# An antibody Fv against the RskA C-terminal domain

Our target is the anti-sigma K factor RskA C-terminal domain-containing protein from Sphingomonas sp.

Target sequence: MLVAALGTEKPVPAVFEPATGRLRLAGSPAVAAGRVAQLWVIGGDATPHALGLLGDGDNALVLTGVDAARLVAGATLAVSDEPPGGSPQSTPTGPVVATGALRAV

Starting Fv, heavy (H:) and light (L:) chains each numbered sequentially: VH: QVQLQQSGPGLVKPSQTLSLTCTVAGGSISSSRYYWSWIRQPAGKGLEWIGRIYYDRVTYYNPSLKSRVTISVDTSKNQFSLRLSSVTAEDTAVYYCARTFTFLSFSDDDNDVWGKGTTVTVSS VL: AIRMTQSPSSLSASVGDRVTITCQASQDVFLLLNWYQQKPGKAPKLLIYVASRLATGVPSRFSGSGFGTDFTFTISSLQPEDIATYYCQQDYMYTITFGQGTKLEIK

Computed backbone of the complex, before any changes:
Amino acid sequence: MLVAALGTEKPVPAVFEPATGRLRLAGSPAVAAGRVAQLWVIGGDATPHALGLLGDGDNALVLTGVDAARLVAGATLAVSDEPPGGSPQSTPTGPVVATGALRAV
Amino acid sequence: QVQLQQSGPGLVKPSQTLSLTCTVAGGSISSSRYYWSWIRQPAGKGLEWIGRIYYDRVTYYNPSLKSRVTISVDTSKNQFSLRLSSVTAEDTAVYYCARTFTFLSFSDDDNDVWGKGTTVTVSS
Amino acid sequence: AIRMTQSPSSLSASVGDRVTITCQASQDVFLLLNWYQQKPGKAPKLLIYVASRLATGVPSRFSGSGFGTDFTFTISSLQPEDIATYYCQQDYMYTITFGQGTKLEIK
């Protein structure tokens, strides 16, 4: 089990199960009206990799392959404020509004 | 190579609107990789971020200036502009335009590009 | 807004010296911290982004490190052309802020 708290004022808890690839968020970080929250994982090389778009309530993603392998202790989950449909690039284009480091429990 | 060419008046009277324009040469303002930013610096002082605009016209402003500032894009002229209303002597500064990127947008050839600056004096 | 505090405000050093400048954020900014160099009469130039990565064409004597609230900028061997004012800058959340600057002079 890996856990993170995304943001500081109203943290969003995240839980990742490596054995199943299931990533669950208890909520979503706030973004501006008409925008979408996009989730990223960032490792030691500071290269962000997209994991999916977040909805307003609780979120569940099933990660496979290389995406799941990037979720290790010490990696950071980040959320950016993006246009509808997400970033038009392979990296965030809007402001980063929440981060949290993954840790083993 | 992308270059930024600034234009606009160097002298503005108090209570008027400061209007500056920055023209993008050697590249497109309609890039999804960059922000188009304004920064100012009073003489002998530090840098103050004014705001930025994305090619889809989403804008972000310094909260201390937000009530007086507008940043806009004119894609037909490959330009972005700054308007700062109701100026006072405290708005006297060098004004820079810049092409900047988000910190997580990485590429081997990513560089900021800055204009040379426009000295703006607010005086009667 | 996130306040950035640099130390020292000014310093003098000799050519060849190791120079260290620190930057402290008033809240966690992750790795979203840049360093700029500004020579007199010129626009700022990006040196370091994402706390530790060198911008294209920046000499390897420049380096950065840090995470969260505490960041360090180092010149390993000071050169005459490094006379400038150095600024840290954060880009977390919706507002960008700069440190107050560190003026570096040669003895």

Every structure and binding outcome here is computed rather than measured.

## CDR-H2 and its neighboring loops

Our first candidate changes H:aspartate 56 to isoleucine and L:leucine 32 to valine. Under these mutations, the predicted interface becomes far weaker. In the starting design, our incumbent, H:Asp56 forms a salt bridge with target Arg35, and L:Leu32 rests against target Val96. Isoleucine has no charge and valine less reach, but with no reliable pose we cannot apportion blame.

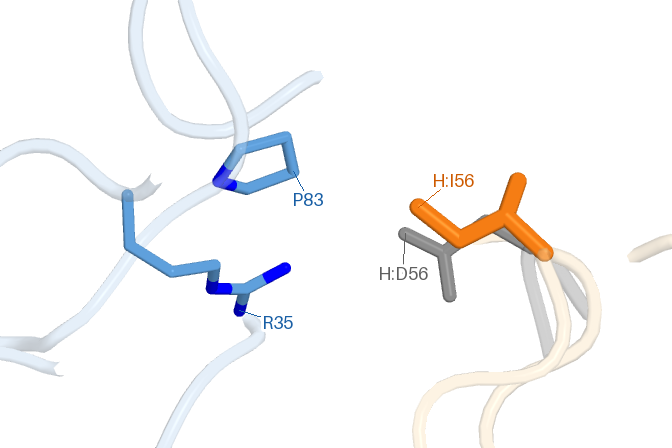
H:aspartate 56 to isoleucine, overlaid on the earlier pose near target Arg35 and Pro83, with the old side chain gray, the new orange and target residues blue. In every panel, a dashed line is a polar contact in that particular model; the text counts only contacts that most of the models share.

Next come H:leucine 104 to isoleucine and L:tyrosine 94 to proline. The prediction is strongly unfavorable, and the pose becomes uncertain. H:Leu104 normally touches target Pro48 and Pro92. L:Tyr94, in CDR-L3, hydrogen-bonds to target Asp81 and lies against Pro95 and Val97. Proline cannot supply that bond and constrains the backbone, a plausible cost.

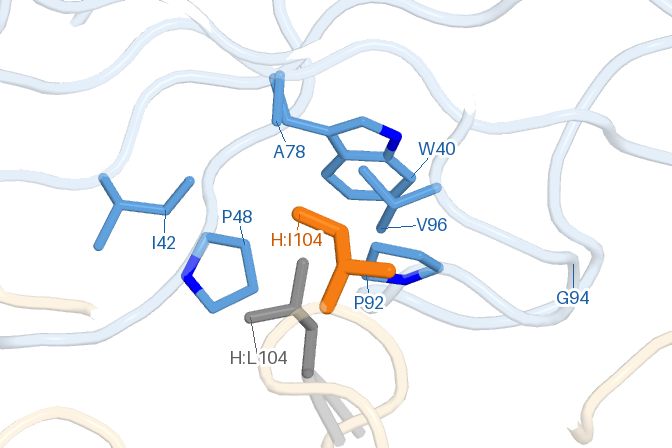
H:leucine 104 to isoleucine, near target Ile42, Pro48 and Pro92.

Now take L:leucine 31 to isoleucine with L:arginine 53 to lysine. Predicted affinity stands above the incumbent's, so both carry forward. L:Ile31 settles against target Ala46, which leucine only grazed, while L:Lys53 keeps arginine's hydrogen bond to the target's Asp45 backbone. Elsewhere, L:Tyr92 gains target Ala98 and H:Arg33 loosens from target Gln89. Closer nonpolar packing may explain the gain.

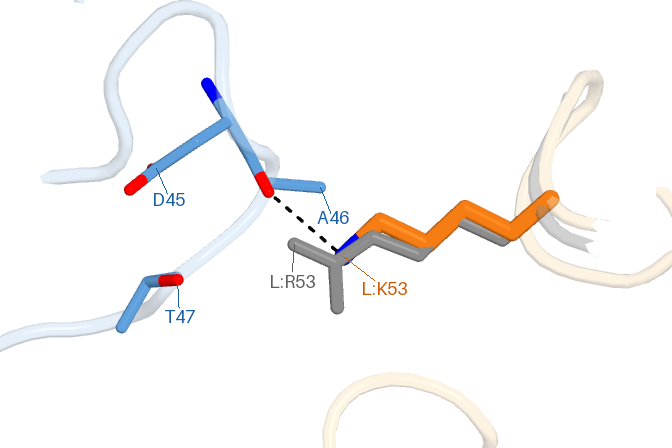
L:arginine 53 to lysine, beside target Asp45, Ala46 and Thr47.

We turn to H:tyrosine 60 to lysine and L:tyrosine 92 to histidine. This interface is likely far worse than the incumbent's, and has no dependable pose. H:Tyr60 had touched target Pro95 and hydrogen-bonded to Arg35, whose positive charge could repel lysine. L:Tyr92 had covered target Val96, Val97 and Ala98.

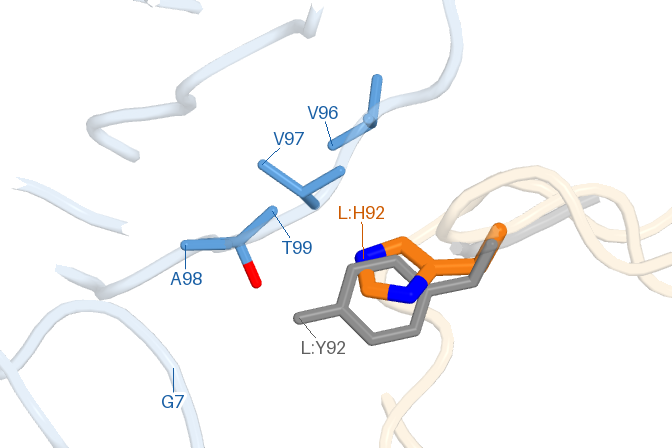
L:tyrosine 92 to histidine, overlaid on the earlier pose beside target Val96 through Thr99.

Consider H:tyrosine 54 to serine with L:methionine 93 to glycine. For binding, the model rates this candidate superior, and it becomes the incumbent. H:Ser54 gives up target Thr93, but H:Tyr55 takes over. L:Gly93 loses methionine's contact with target Val97 yet keeps the backbone-to-backbone hydrogen bond with Val96. L:Tyr92 trades target Val96 for Thr99, gaining a bond to its backbone. Perhaps smaller residues let the neighboring rings settle better.

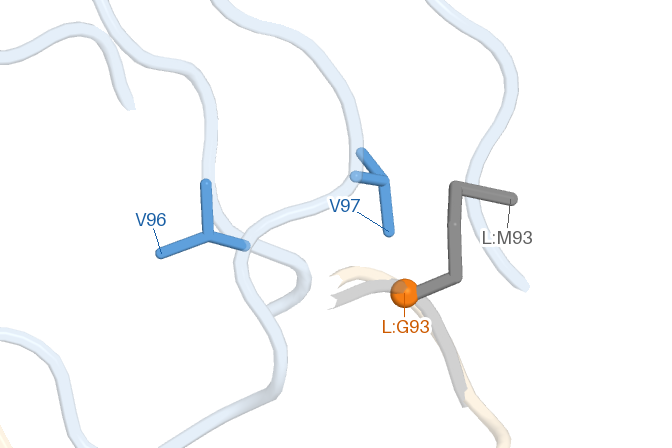
L:methionine 93 to glycine, opposite target Val96 and Val97.

Then we have H:arginine 33 to tyrosine and H:tyrosine 60 to isoleucine. The modelled interface becomes much weaker, with no trustworthy pose. H:Arg33 only brushed target Gln89, whereas H:Tyr60 lay against target Pro95. Aromatic rings pack well on proline, and branched isoleucine may be a poor substitute.

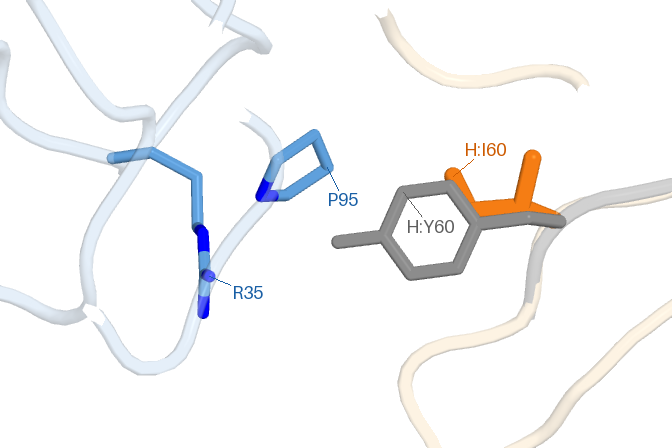
H:tyrosine 60 to isoleucine, overlaid on the earlier pose near target Arg35 and Pro95.

## Around CDR-H3 and CDR-L3

Our next mutations are H:serine 105 to glutamate and L:leucine 32 to glutamine. The computed effect is unfavorable. Serine's hydrogen bonds to target Gln89 and Thr91 give way to glutamate packing against Thr47 and Pro48. Polar L:Gln32 scarcely reaches target Val96. CDR-H3 gains contacts through H:Thr102 and H:Phe103 and loses some through H:Leu104, apparently without making up the deficit.

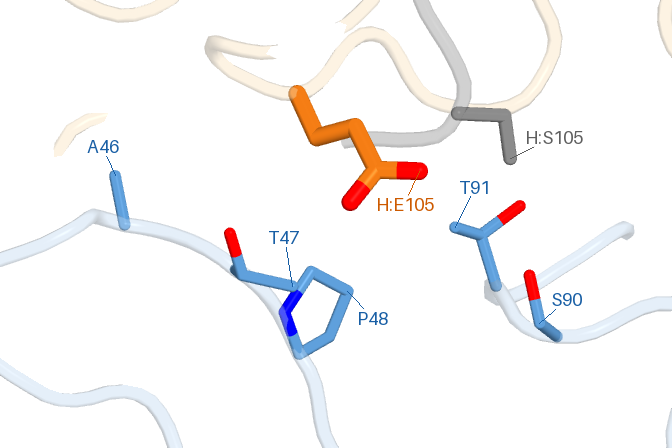
H:serine 105 to glutamate, with the old binder overlaid on the new pose near target Thr47, Pro48 and Thr91.

Now we pair H:serine 54 to aspartate with L:tyrosine 92 to phenylalanine. Expected affinity stands about level with the incumbent's, so we keep the incumbent. Neither residue at H:54 steadily touches the target. L:Phe92 retains target Val97 and Ala98 but, lacking a hydroxyl, loses Thr99. H:Asp56 also loses its salt bridge. The same shift from H:Leu104 toward H:Thr102 and H:Phe103 recurs and may compensate.

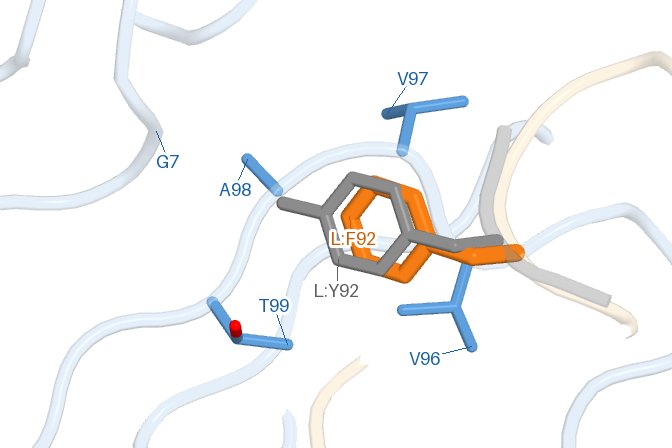
L:tyrosine 92 to phenylalanine, beside target Val96 through Thr99.

This candidate combines H:tyrosine 55 to phenylalanine, L:aspartate 28 to glutamate, L:glycine 93 to alanine and L:tyrosine 94 to valine. Its predicted interface is far worse, and its pose is unresolved. H:Tyr55 had touched target Pro88 and Thr93, L:Asp28 had grazed Thr8, and L:Gly93 had bonded to Val96. Valine cannot reproduce L:Tyr94's hydrogen bond to target Asp81, though that is only one suspect.

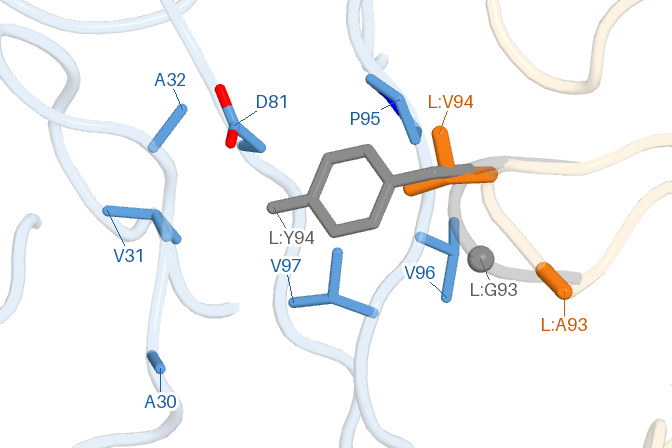
L:tyrosine 94 to valine and L:glycine 93 to alanine, overlaid on the earlier pose near target Asp81 and Pro95 through Val97.

Here we change H:phenylalanine 106 to glutamate, H:aspartate 112 to glutamate, L:aspartate 28 to proline and L:isoleucine 96 to valine. In binding terms the candidate is presumably superior, and all four carry forward. Only L:Pro28 makes steady contact, resting on target Thr8, which aspartate just skimmed. H:Thr102 gains a hydrogen bond to target Gln89, and H:Phe103 gains Pro48 and Thr91. H:Leu104 loses target Ile42 and Pro92, and L:Lys53 loses its backbone bond. No single mutation can claim the credit.

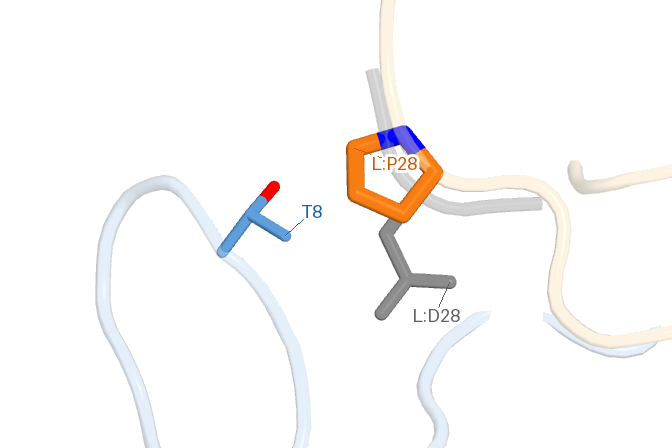
L:aspartate 28 to proline, beside target Thr8.

Next are H:aspartate 56 to glutamate and L:tyrosine 92 to arginine. The interface is predicted to become far weaker, without a credible pose. Glutamate keeps the charge but may be too long for the bridge to target Arg35. Arginine replaces a ring lying across target Val97, Ala98 and Thr99, a largely nonpolar surface that may not welcome charge.

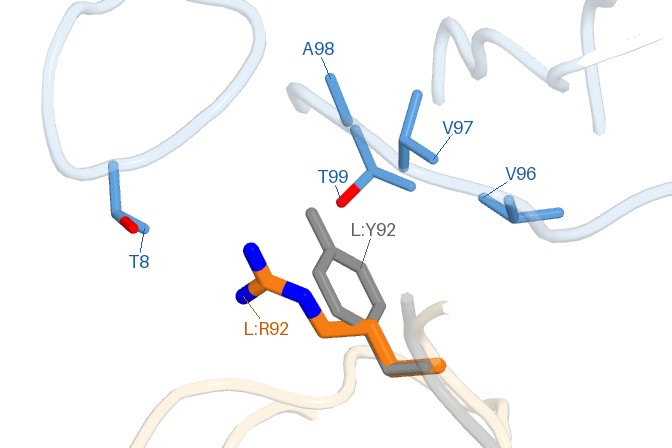
L:tyrosine 92 to arginine, overlaid on the earlier pose beside target Val96 through Thr99.

## CDR-H1, CDR-L1 and the adjoining surface

Take H:serine 32 to histidine with L:tyrosine 92 to histidine. We see essentially no predicted effect, and the incumbent stays. H:His32 keeps the hydrogen bond to target Gln89 and adds packing there and on Pro88. L:His92 only skims target Val96 through Thr99, and H:Thr102 loses its bond to the target's Pro92 backbone. Gains and losses may cancel. Since histidine is tolerated here, its earlier partner, H:Lys60, looks more suspect.

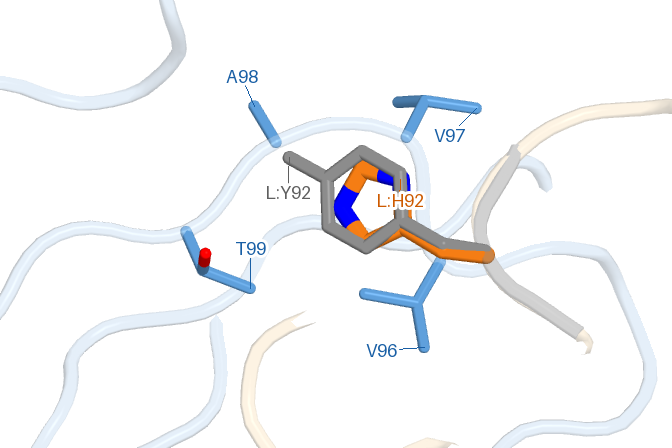
L:tyrosine 92 to histidine, facing target Val96 through Thr99.

Now come H:valine 58 to isoleucine, H:glutamate 112 to aspartate, L:proline 28 to aspartate and L:leucine 32 to serine. Computed affinity falls far below the incumbent's. H:58 still only grazes target Arg35, and H:112 still makes no steady contact. But L:Asp28 lets go of target Thr8, and little L:Ser32 misses Val96. L:Val50 also loses target Ala46, and H:Thr102 loses both hydrogen bonds. Thinner light-chain packing may unsettle the whole interface.

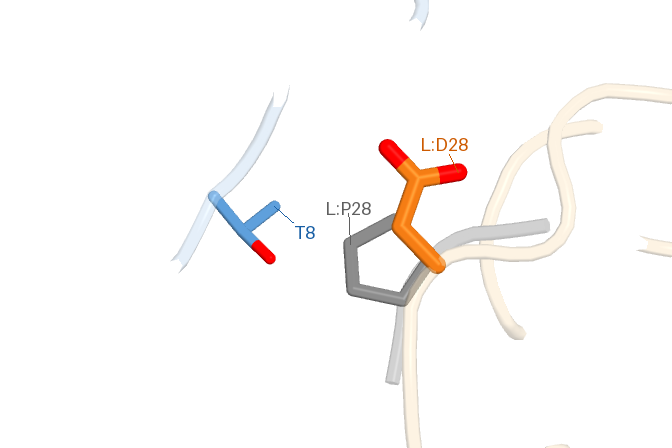
L:proline 28 to aspartate, near target Thr8.

We move to H:arginine 52 to methionine and L:phenylalanine 30 to leucine. The modelled interface is much worse than the incumbent's. L:Leu30 keeps target Thr76 and Thr99 but misses Ile42, which the larger ring reached. H:52 has no steady target contact either way, though it might support nearby loops. H:Ser32 and H:Thr102 lose their hydrogen bonds, and a new one from H:Tyr55 to target Thr93 seems insufficient.

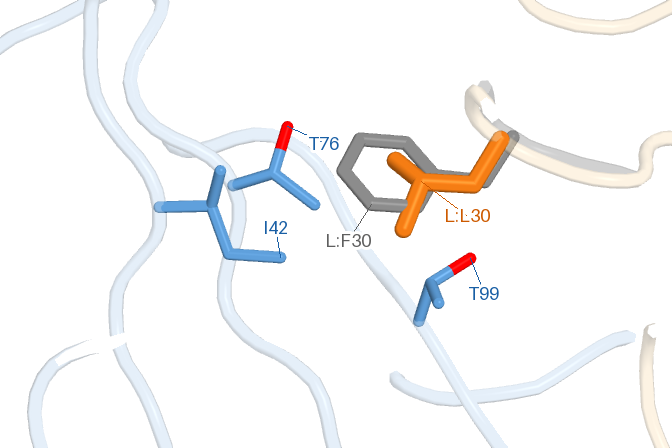
L:phenylalanine 30 to leucine, among target Ile42, Thr76 and Thr99.

## The CDR3 loops and their surroundings

Consider H:phenylalanine 103 to tyrosine with L:glycine 93 to aspartate. As a binder, this candidate is presumably far inferior, and no convincing pose emerges. H:Phe103 had nestled among target Pro48, Thr91 and Pro92, where an added hydroxyl may lack a partner. Aspartate could place charge beside the backbone bond to target Val96.

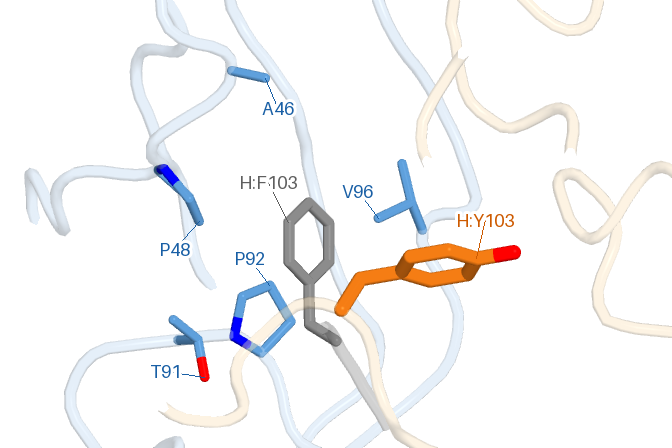
H:phenylalanine 103 to tyrosine, overlaid on the earlier pose near target Pro48, Thr91 and Pro92.

Next we combine H:tyrosine 35 to aspartate, H:arginine 52 to glutamine, H:phenylalanine 103 to tyrosine and L:phenylalanine 30 to isoleucine. The expected interface becomes far weaker, and the pose is again uncertain. Aspartate is poorly equipped to replace H:Tyr35's bond to the target's Thr93 backbone. Both phenylalanine contact patches are altered too, as is the noncontacting H:52, so the causes remain entangled.

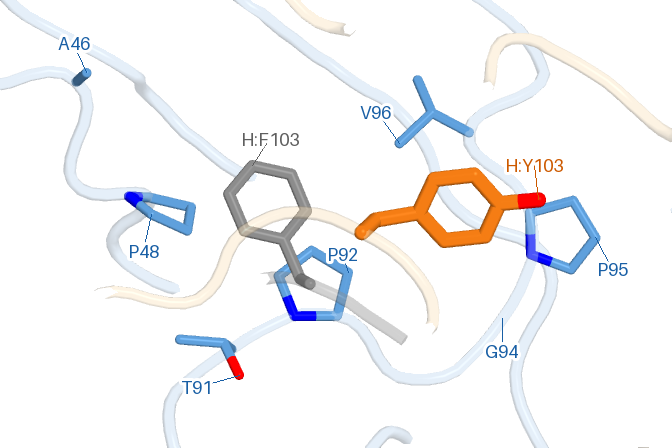
H:phenylalanine 103 to tyrosine, among target Pro48, Thr91, Pro92 and Val96.

Then come H:valine 58 to isoleucine, L:tyrosine 92 to phenylalanine, L:glycine 93 to glutamine and L:valine 96 to tyrosine. The prediction is strongly unfavorable, with no reliable placement. H:Val58 had little target contact, L:Val96 had no steady contact, and L:Phe92 was tolerated before. Added bulk at L:93 and L:96 might distort CDR-L3 and its backbone bond to the target.

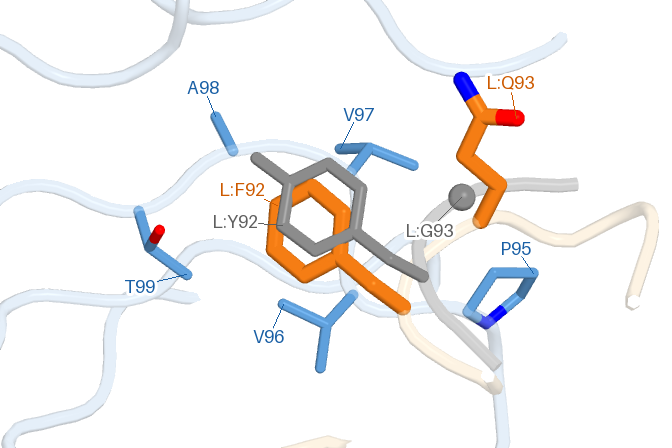
L:tyrosine 92 to phenylalanine and L:glycine 93 to glutamine, overlaid on the earlier pose beside target Pro95 through Thr99.

Now pair H:serine 32 to histidine with L:tyrosine 92 to phenylalanine. Predicted affinity stands roughly level with the incumbent's, and neither is kept. H:His32 again bonds to target Gln89 and touches Pro88. L:Phe92 covers target Val96 through Ala98 but loses Thr99. L:Lys53 regains its backbone bond while H:Thr102 loses its own. Alongside H:His32, then, phenylalanine and histidine at L:92 fare similarly.

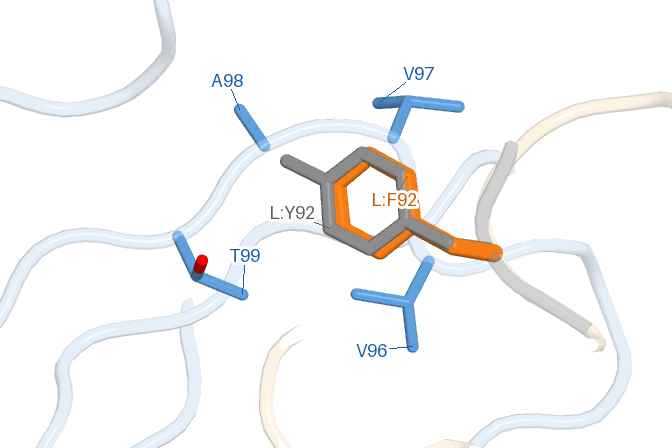
L:tyrosine 92 to phenylalanine, against target Val96 through Thr99.

## What this target wants

Our best design is the tenth candidate. It carries H:Ser54, H:Glu106, H:Glu112, L:Pro28, L:Ile31, L:Lys53, L:Gly93 and L:Val96, has a confidently modelled interface, and is predicted to bind far better than the start.

Final Fv: VH: QVQLQQSGPGLVKPSQTLSLTCTVAGGSISSSRYYWSWIRQPAGKGLEWIGRISYDRVTYYNPSLKSRVTISVDTSKNQFSLRLSSVTAEDTAVYYCARTFTFLSESDDDNEVWGKGTTVTVSS VL: AIRMTQSPSSLSASVGDRVTITCQASQPVFILLNWYQQKPGKAPKLLIYVASKLATGVPSRFSGSGFGTDFTFTISSLQPEDIATYYCQQDYGYTVTFGQGTKLEIK

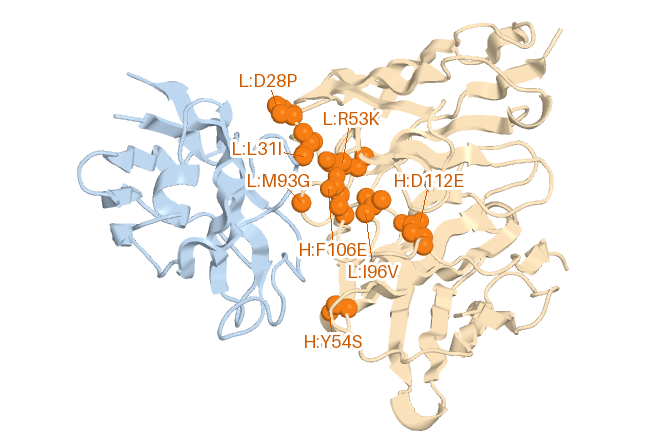
The whole final complex, with the target pale blue, the binder pale orange and side chains that differ from the start as orange spheres.

Mutations always came in groups, so these preferences are inferences. On the light chain, the predictions favor nonpolar packing: L:Phe30 across target Ile42, Thr76 and Thr99, L:Leu32 on Val96, L:Ile31 and L:Val50 on Ala46, and L:Pro28 on Thr8. In CDR-L3, they favor a ring at L:92, glycine at L:93 with its backbone bond to target Val96, and tyrosine at L:94 reaching target Asp81. The hydroxyl at L:92 appears dispensable.

On the heavy chain, they favor aromatics against the target's proline-rich loops: H:Tyr55 on Pro88, H:Tyr60 on Pro95, and H:Phe103 on Pro48 and Pro92. Serine or histidine at H:32 and threonine at H:102 bond to target Gln89, H:Tyr35 bonds to the Thr93 backbone, and H:Asp56 pairs with Arg35.

The predictions argue against smaller or polar residues at L:32, losing the rings at L:30, L:94 or H:60, adding a hydroxyl at H:103, and introducing charge at L:92 or L:93.